Scientist: What surface of the target is the binder meant to cover?

Colleague: A face of a LytR/AlgR family response regulator transcription factor from Paenibacillus, formed by helices, a strand and loops. Every structure and binding outcome here is computed, and none is measured.

Scientist: The target sequence, possibly a single domain, is: MLKIYLLDCDEDHMRRMKDIFGHMPETQVVGCSSNPKIALNEVEALKPDAVFLDIELEGISGLDMSDIIRAKCAAEIVFVTASRHYALHAFEKQAVDYILKPLTADRLLRTIGLLDKRSSLPESRLL

The starting design, a 64-residue minibinder, is: MSPEEFFETRGRAGKKSKEYLKLLKKGEKDKELLKSILEDIIELAKNVAPVHYEQAKEEYKKLN

Modelled complex:
């Protein structure tokens, strides 16, 4: 059971993501927020296995937010965002995946497979 | 492709992307050098990072 946290300020896309995850029995959405400060506190408390976050957040880039999250917990990072323009910068963040909106069930299945396979690697050897 | 090969290939693409971005930050003017690094990124990302592949191709076109 993968514990998922969602951070996205687009309400329509948040509903879409919750619906897609809700049909995936290997996942559980443990929390969600549109606010980066709330999300950081919740992620620290909930200790999800992965955070799916937009890069285009209010007040902070999701790229910078991913650094802050990694400093606080062991969650894997998946970017879900409207633009490919950040993809090369996102490589430096060691994200498991970079997904263009809108999220689809088929696309999510690929990401879930990557999260499962990455969790089988020793933590000291994360690439 | 195995999980190990997938993540290793992504890691190599990330290293090349860091090299590319570092040169841009320094104001590198050698277009052939930048294109060569982008060609490496394009080949590495092709089957493991489609969004990164497309961005690298866009960057390459800007240098022509």
């Amino acid at each position: 059971m993968l514990k998922i946290y969602l951070l996205d300020c687009d309400e329509d896309h948040m509903r879409r993501m919750k619906d897609i995850f809700g049909h995936m029995p290997e996942t559980q959405v443990v929390g969600c927020s549109s606010n980066p400060k709330i999300a950081l506190n919740e992620v620290e408390a909930l200790k999800p296995d992965a955070v799916f976050l937009d890069i285009e957040l209010e007040g902070i880039s999701g790229l910078d937010m991913s650094d802050i999250i990694r400093a606080k917990c062991a969650a894997e990072i998946v970017f879900v965002t409207a633009s490919r323009h950040y993809a090369l910068h996102a490589f430096e963040k060691q994200a498991v995946d970079y997904i263009l909106k809108p999220l689809t069930a088929d696309r999510l299945l690929r990401t879930i497979g990557l999260l499962d396979k990455r969790s089988s690697l020793p933590e000291s050897r994360l690439l | 492709m195995s999980p190990e090969e997938f993540f290793e290939t992504r890691g190599r693409a990330g290293k090349k992307s860091k090299e590319y971005l570092k040169l841009l930050k320094k104001g590198e003017k050698d277009k052939e050098l930048l294109k060569s690094i982008l060609e490496d990124i394009i080949e590495l990302a092709k089957n493991v990072a489609p969004v990164h592949y497309e961005q690298a191709k866009e960057e390459y076109k800007k240098l022509n």

Each trial mutates the template, meaning the best design so far. Tighter or looser binding after R10F and H52Y?

Colleague: Looser, as predicted. The mutations put aromatic rings in the binder's first and third helices. Neither the starting design nor this variant settles into a reliable pose, so contacts cannot explain the drop.

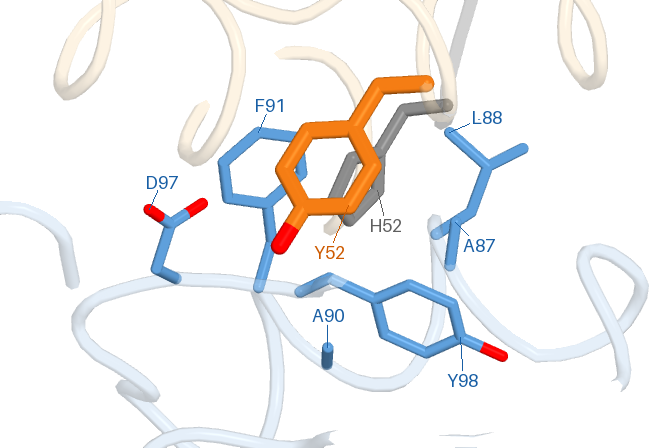
H52Y beside target A87, L88 and F91, with the old side chain gray, the new one orange and target residues blue. The close-ups each come from a single predicted structure, whose polar contacts are dashed; the text counts only contacts that most of the models share.

Scientist: Do F6Y and N47Y favour binding or disfavour it?

Colleague: Neither, the predictions suggest. Binder Y6, in the first helix, rests against target L114, a reasonable partner for a ring, while Y47, in a loop, finds no lasting partner. The starting design remains the template.

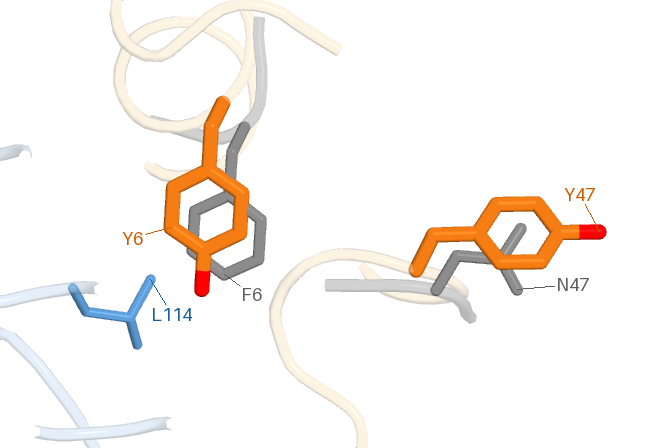
F6Y and N47Y, with target L114.

Scientist: Is the variant with F6Y, E58Y and E59K worse at binding than the template?

Colleague: Yes, it is predicted to be worse. Besides adding a hydroxyl at position 6, it removes two acids from the third helix and adds a positive charge. Its placement is uncertain, leaving the cause open.

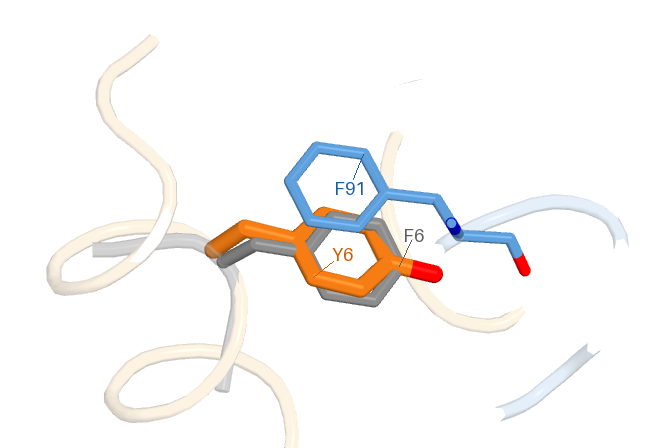
F6Y near target F91, with the old binder laid onto the new pose.

Scientist: Tighter or looser after F6L, F7Y and E54R?

Colleague: Looser, by prediction. The first helix loses one ring and gains a hydroxyl on another, and a charge reverses in the third. Again there is no dependable pose to interpret, and the template stays.

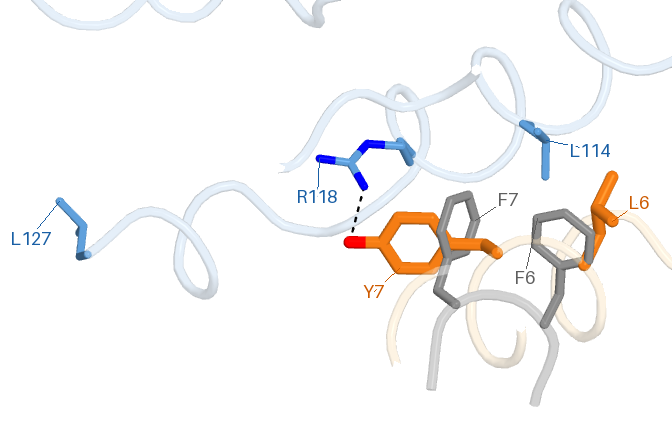
F7Y and F6L, with target L114, R118 and L127.

Scientist: Do E4A, S17I and P50D favour binding or disfavour it?

Colleague: They strongly favour predicted binding, and a well-defined pose appears. Binder I17, in the first helix, lies against target L88 and F91, offering a nonpolar surface that serine lacks. D50, at the start of the third helix, forms salt bridges with target R107 and R110. A4 makes no consistent contact. The first two look like the useful changes, though none is tested alone. All three enter the template.

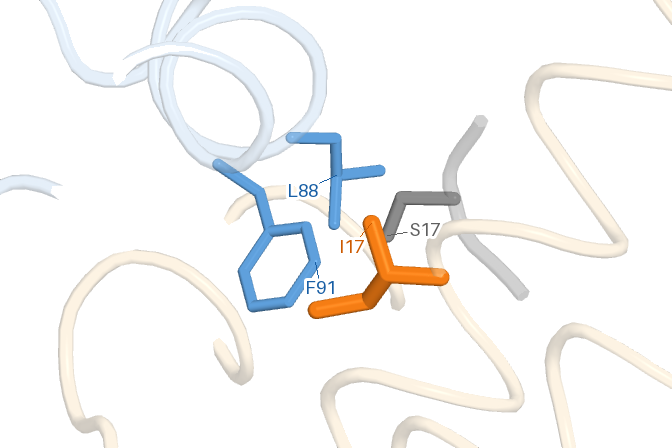
S17I, with target L88 and F91.

Scientist: Is the variant with G14V, D50W and Q55V worse than that template?

Colleague: Yes, far worse in the predictions, with no trustworthy pose. Tryptophan cannot replace D50's salt bridges. In the template, binder Q55 sits against target R84, H85, A87 and L88 and hydrogen-bonds to the backbone of the latter three, which valine's side chain cannot do. G14 just grazes target F91, so valine might crowd it. Any of these could contribute.

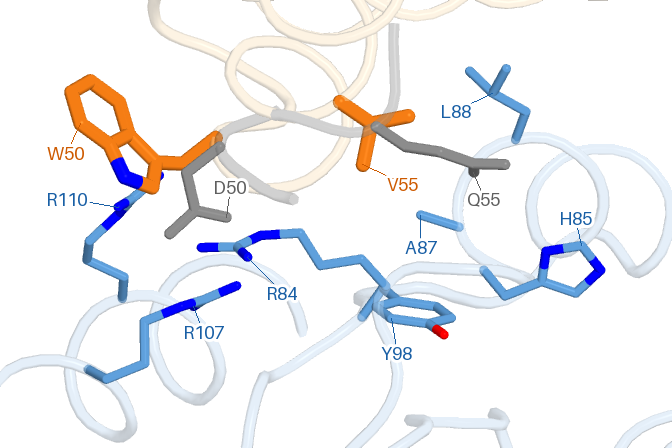
Q55V and D50W, with target residues including H85, A87, L88, R107 and R110.

Scientist: Tighter or looser after K25L and E58Y?

Colleague: Much looser, as modelled, and the pose becomes unreliable. Each removes a salt bridge: binder K25, in the first helix, pairs with target E92, and binder E58, in the third, with target R84. Uncharged replacements plausibly give up attraction that helps orient the binder.

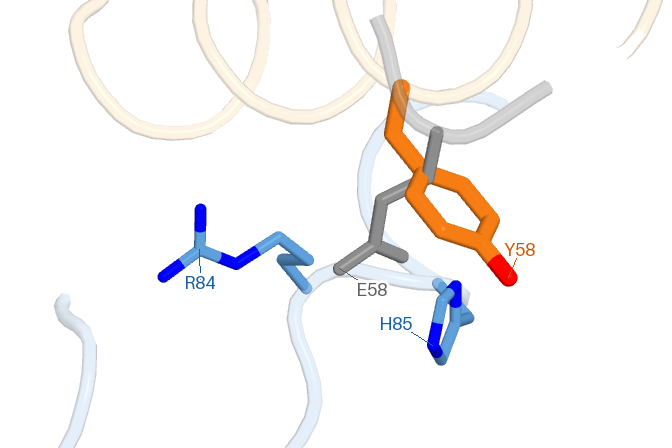
E58Y, with target R84 and H85.

Scientist: Do G11S and K57I favour binding or disfavour it?

Colleague: They favour it, in the predictions. Neither original residue has a regular target partner. Afterwards, binder S11 only brushes target S124, and I57 still has none. Elsewhere, binder R10 gains contact with target L114 and L127, and binder K18 with target F91. Replacing glycine may steady the first helix, but the direct contacts explain little. Both mutations are kept.

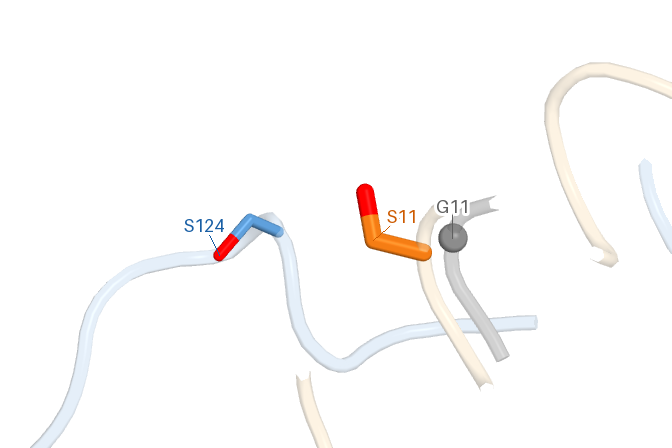
G11S, with target S124.

Scientist: Is the variant with I17V, K18N and E58Q worse than the template?

Colleague: Yes, it is predicted to be far worse, and its position is uncertain. Valine shortens the side chain covering target L88 and F91, asparagine shortens the one reaching F91, and glutamine removes the charge that pairs with target R84. Individually modest changes may add up when all fall at the interface.

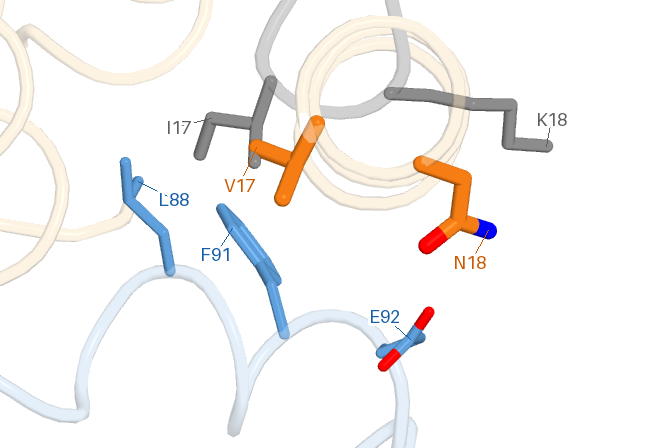
I17V and K18N, with target L88, F91 and E92.

Scientist: Tighter or looser after Y53L and A56Q?

Colleague: Looser, by prediction. In the template's third helix, Y53 has no stable contact and A56 only skims target L88. The new L53 meets target L88 and F91, while Q56 hydrogen-bonds to the backbone of target H85, A87 and L88. But the binder adopts a different pose. That backbone is what Q55 holds in the template, so the new contacts may displace a better arrangement.

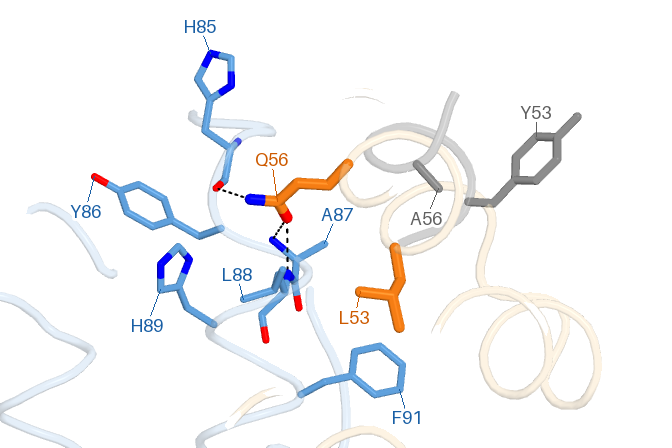
A56Q and Y53L, with target H85, A87, L88 and F91.

Scientist: Do A13L and H52D favour binding or disfavour it?

Colleague: They favour predicted binding. Binder L13, in the first helix, reaches target F91, where alanine had no steady contact. D52 gives up histidine's hydrogen bond to the target A87 backbone and its contact with L127, but stays against A87 and L88 and adds F91. Binder R10 and A49 also gain F91, while R10 leaves target L114 and L127 and binder K18 leaves F91. Fuller coverage of that ring may explain the gain, though the two mutations cannot be separated. Both join the template.

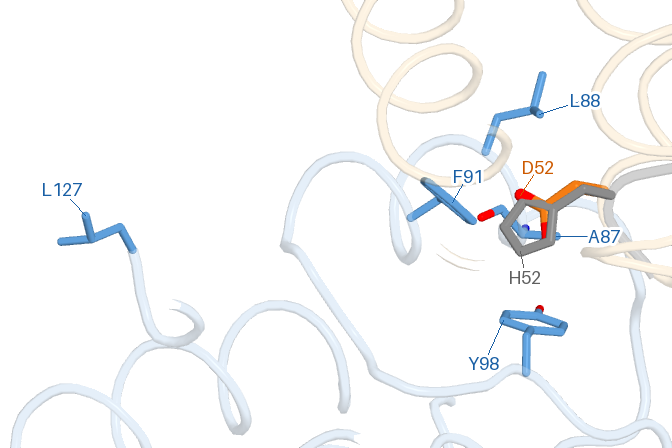
H52D, with target residues including A87, L88, F91 and L127.

Scientist: On this template, is the Y53L and A56Q variant worse at binding?

Colleague: Yes, far worse, as computed. Previously without steady partners, position 53 now contacts target A87, L88 and F91, and position 56 hydrogen-bonds to the backbone of target R84, A87 and L88. The pose shifts. Binder F7 gains target R118 and binder I57 gains L88, but binder Y20 loses L88, and binder V51 loses target R84 and L100. The new contacts seem not to repay those lost.

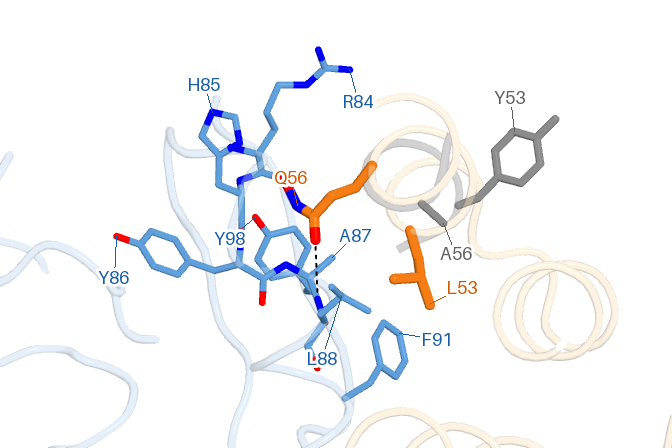
A56Q and Y53L, with target residues including R84, A87, L88 and F91.

Scientist: Tighter or looser after Y20W and I41T?

Colleague: Much looser in the predictions, with no clear pose. Binder Y20, in the first helix, leans on target L88, and I41, in the second, lightly touches it. Tryptophan may be too bulky there, and the smaller, polar threonine may weaken the binder's own core.

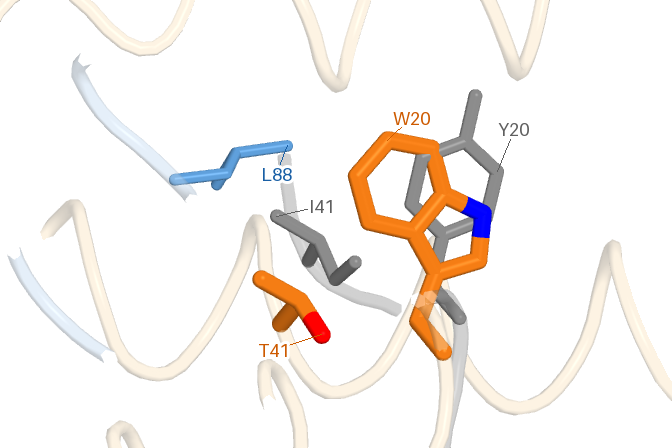
Y20W and I41T, with target L88.

Scientist: Do F6Y, Y53L and A56Q together favour binding or disfavour it?

Colleague: They strongly disfavour predicted binding. Binder Y6 keeps phenylalanine's contact with target L114, L53 picks up target F91, and Q56 meets target A87 and Y98. The pose shifts again: binder F7 gains target R118, and binder I57 and Y60 gain L88, while binder L13 and A49 lose F91 and V51 loses R84. Y53L and A56Q fare about as poorly without F6Y, so that pair is the likelier cause.

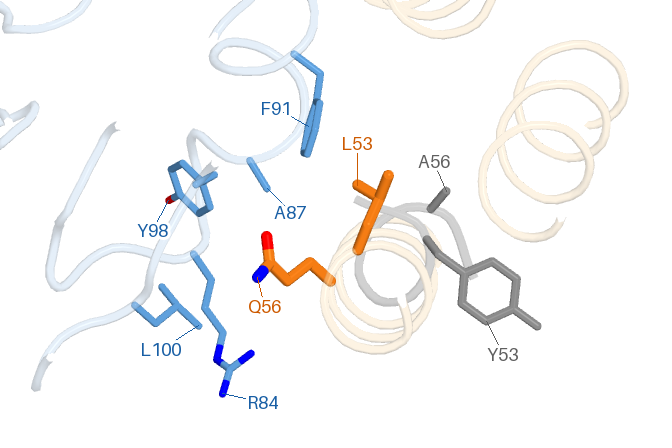
A56Q and Y53L near target A87, F91 and Y98, with the old binder laid onto the new pose.

Scientist: Is the variant with F6W, R10Y and E58R worse than the template?

Colleague: Yes, far worse by prediction, and it cannot be placed reliably. Binder F6 fits against target L114, where tryptophan needs more room. Binder R10 lies on target F91 and hydrogen-bonds to the V96 backbone, a combination tyrosine may not reproduce. E58 is only lightly touching target R84 and H85 in this template, but arginine there could repel R84.

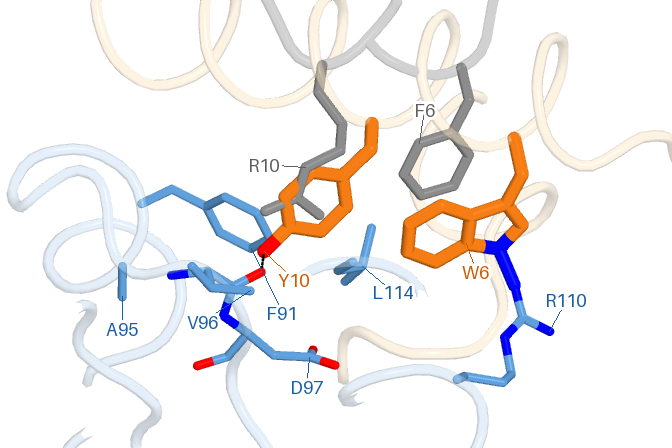
R10Y and F6W, with target residues including F91, V96 and L114.

Scientist: Tighter or looser after F7Y, L13F and A49L?

Colleague: Much looser, as modelled, with no settled pose. Binder F7 contacts target L114 and K117, while L13 and the loop residue A49 both touch target F91. All three side chains grow, so crowding is a plausible explanation.

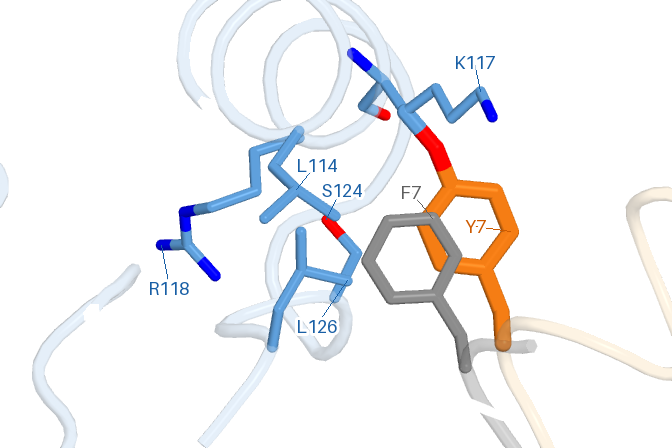
F7Y, with target residues including L114, K117 and R118.

Scientist: Which design is best overall?

Colleague: The one carrying E4A, G11S, A13L, S17I, P50D, H52D and K57I. It has a confidently modelled interface and is predicted to bind far better than the start. Its sequence is: MSPAEFFETRSRLGKKIKEYLKLLKKGEKDKELLKSILEDIIELAKNVADVDYEQAIEEYKKLN

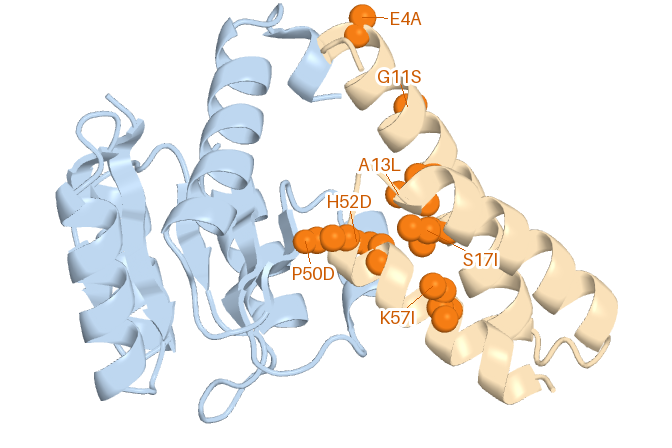
The whole final complex, with the target pale blue, the binder pale orange and side chains that differ from the start as orange spheres.

Scientist: So what does this target want from a binder?

Colleague: The predictions favour nonpolar cover over target L88 and F91. Binder I17 spans both, L13 and a small A49 meet F91, and Y20 meets L88. D52 lies against both too, though the contacts do not show why an acid suits that spot. Around this centre, binder F6 and F7 cover target L114, binder V51 sits against target A87, Y98 and L100, and binder K18 and L21 lie against target E92.

They also favour well-placed polar groups. Binder D50 pairs with target R107 and R110 despite the like charge of nearby D97, and binder E54 pairs with target R84. Binder Q55 hydrogen-bonds to the target backbone at H85, A87 and L88, as binder R10 does at V96.

Since mutations always come in groups, the warnings apply to combinations. The predictions argue against removing charge at binder positions 25, 50 and 58, trimming I17 or Q55, enlarging the residues already fitted around target L88 and F91, and pairing Y53L with A56Q, which makes new contacts but moves the binder.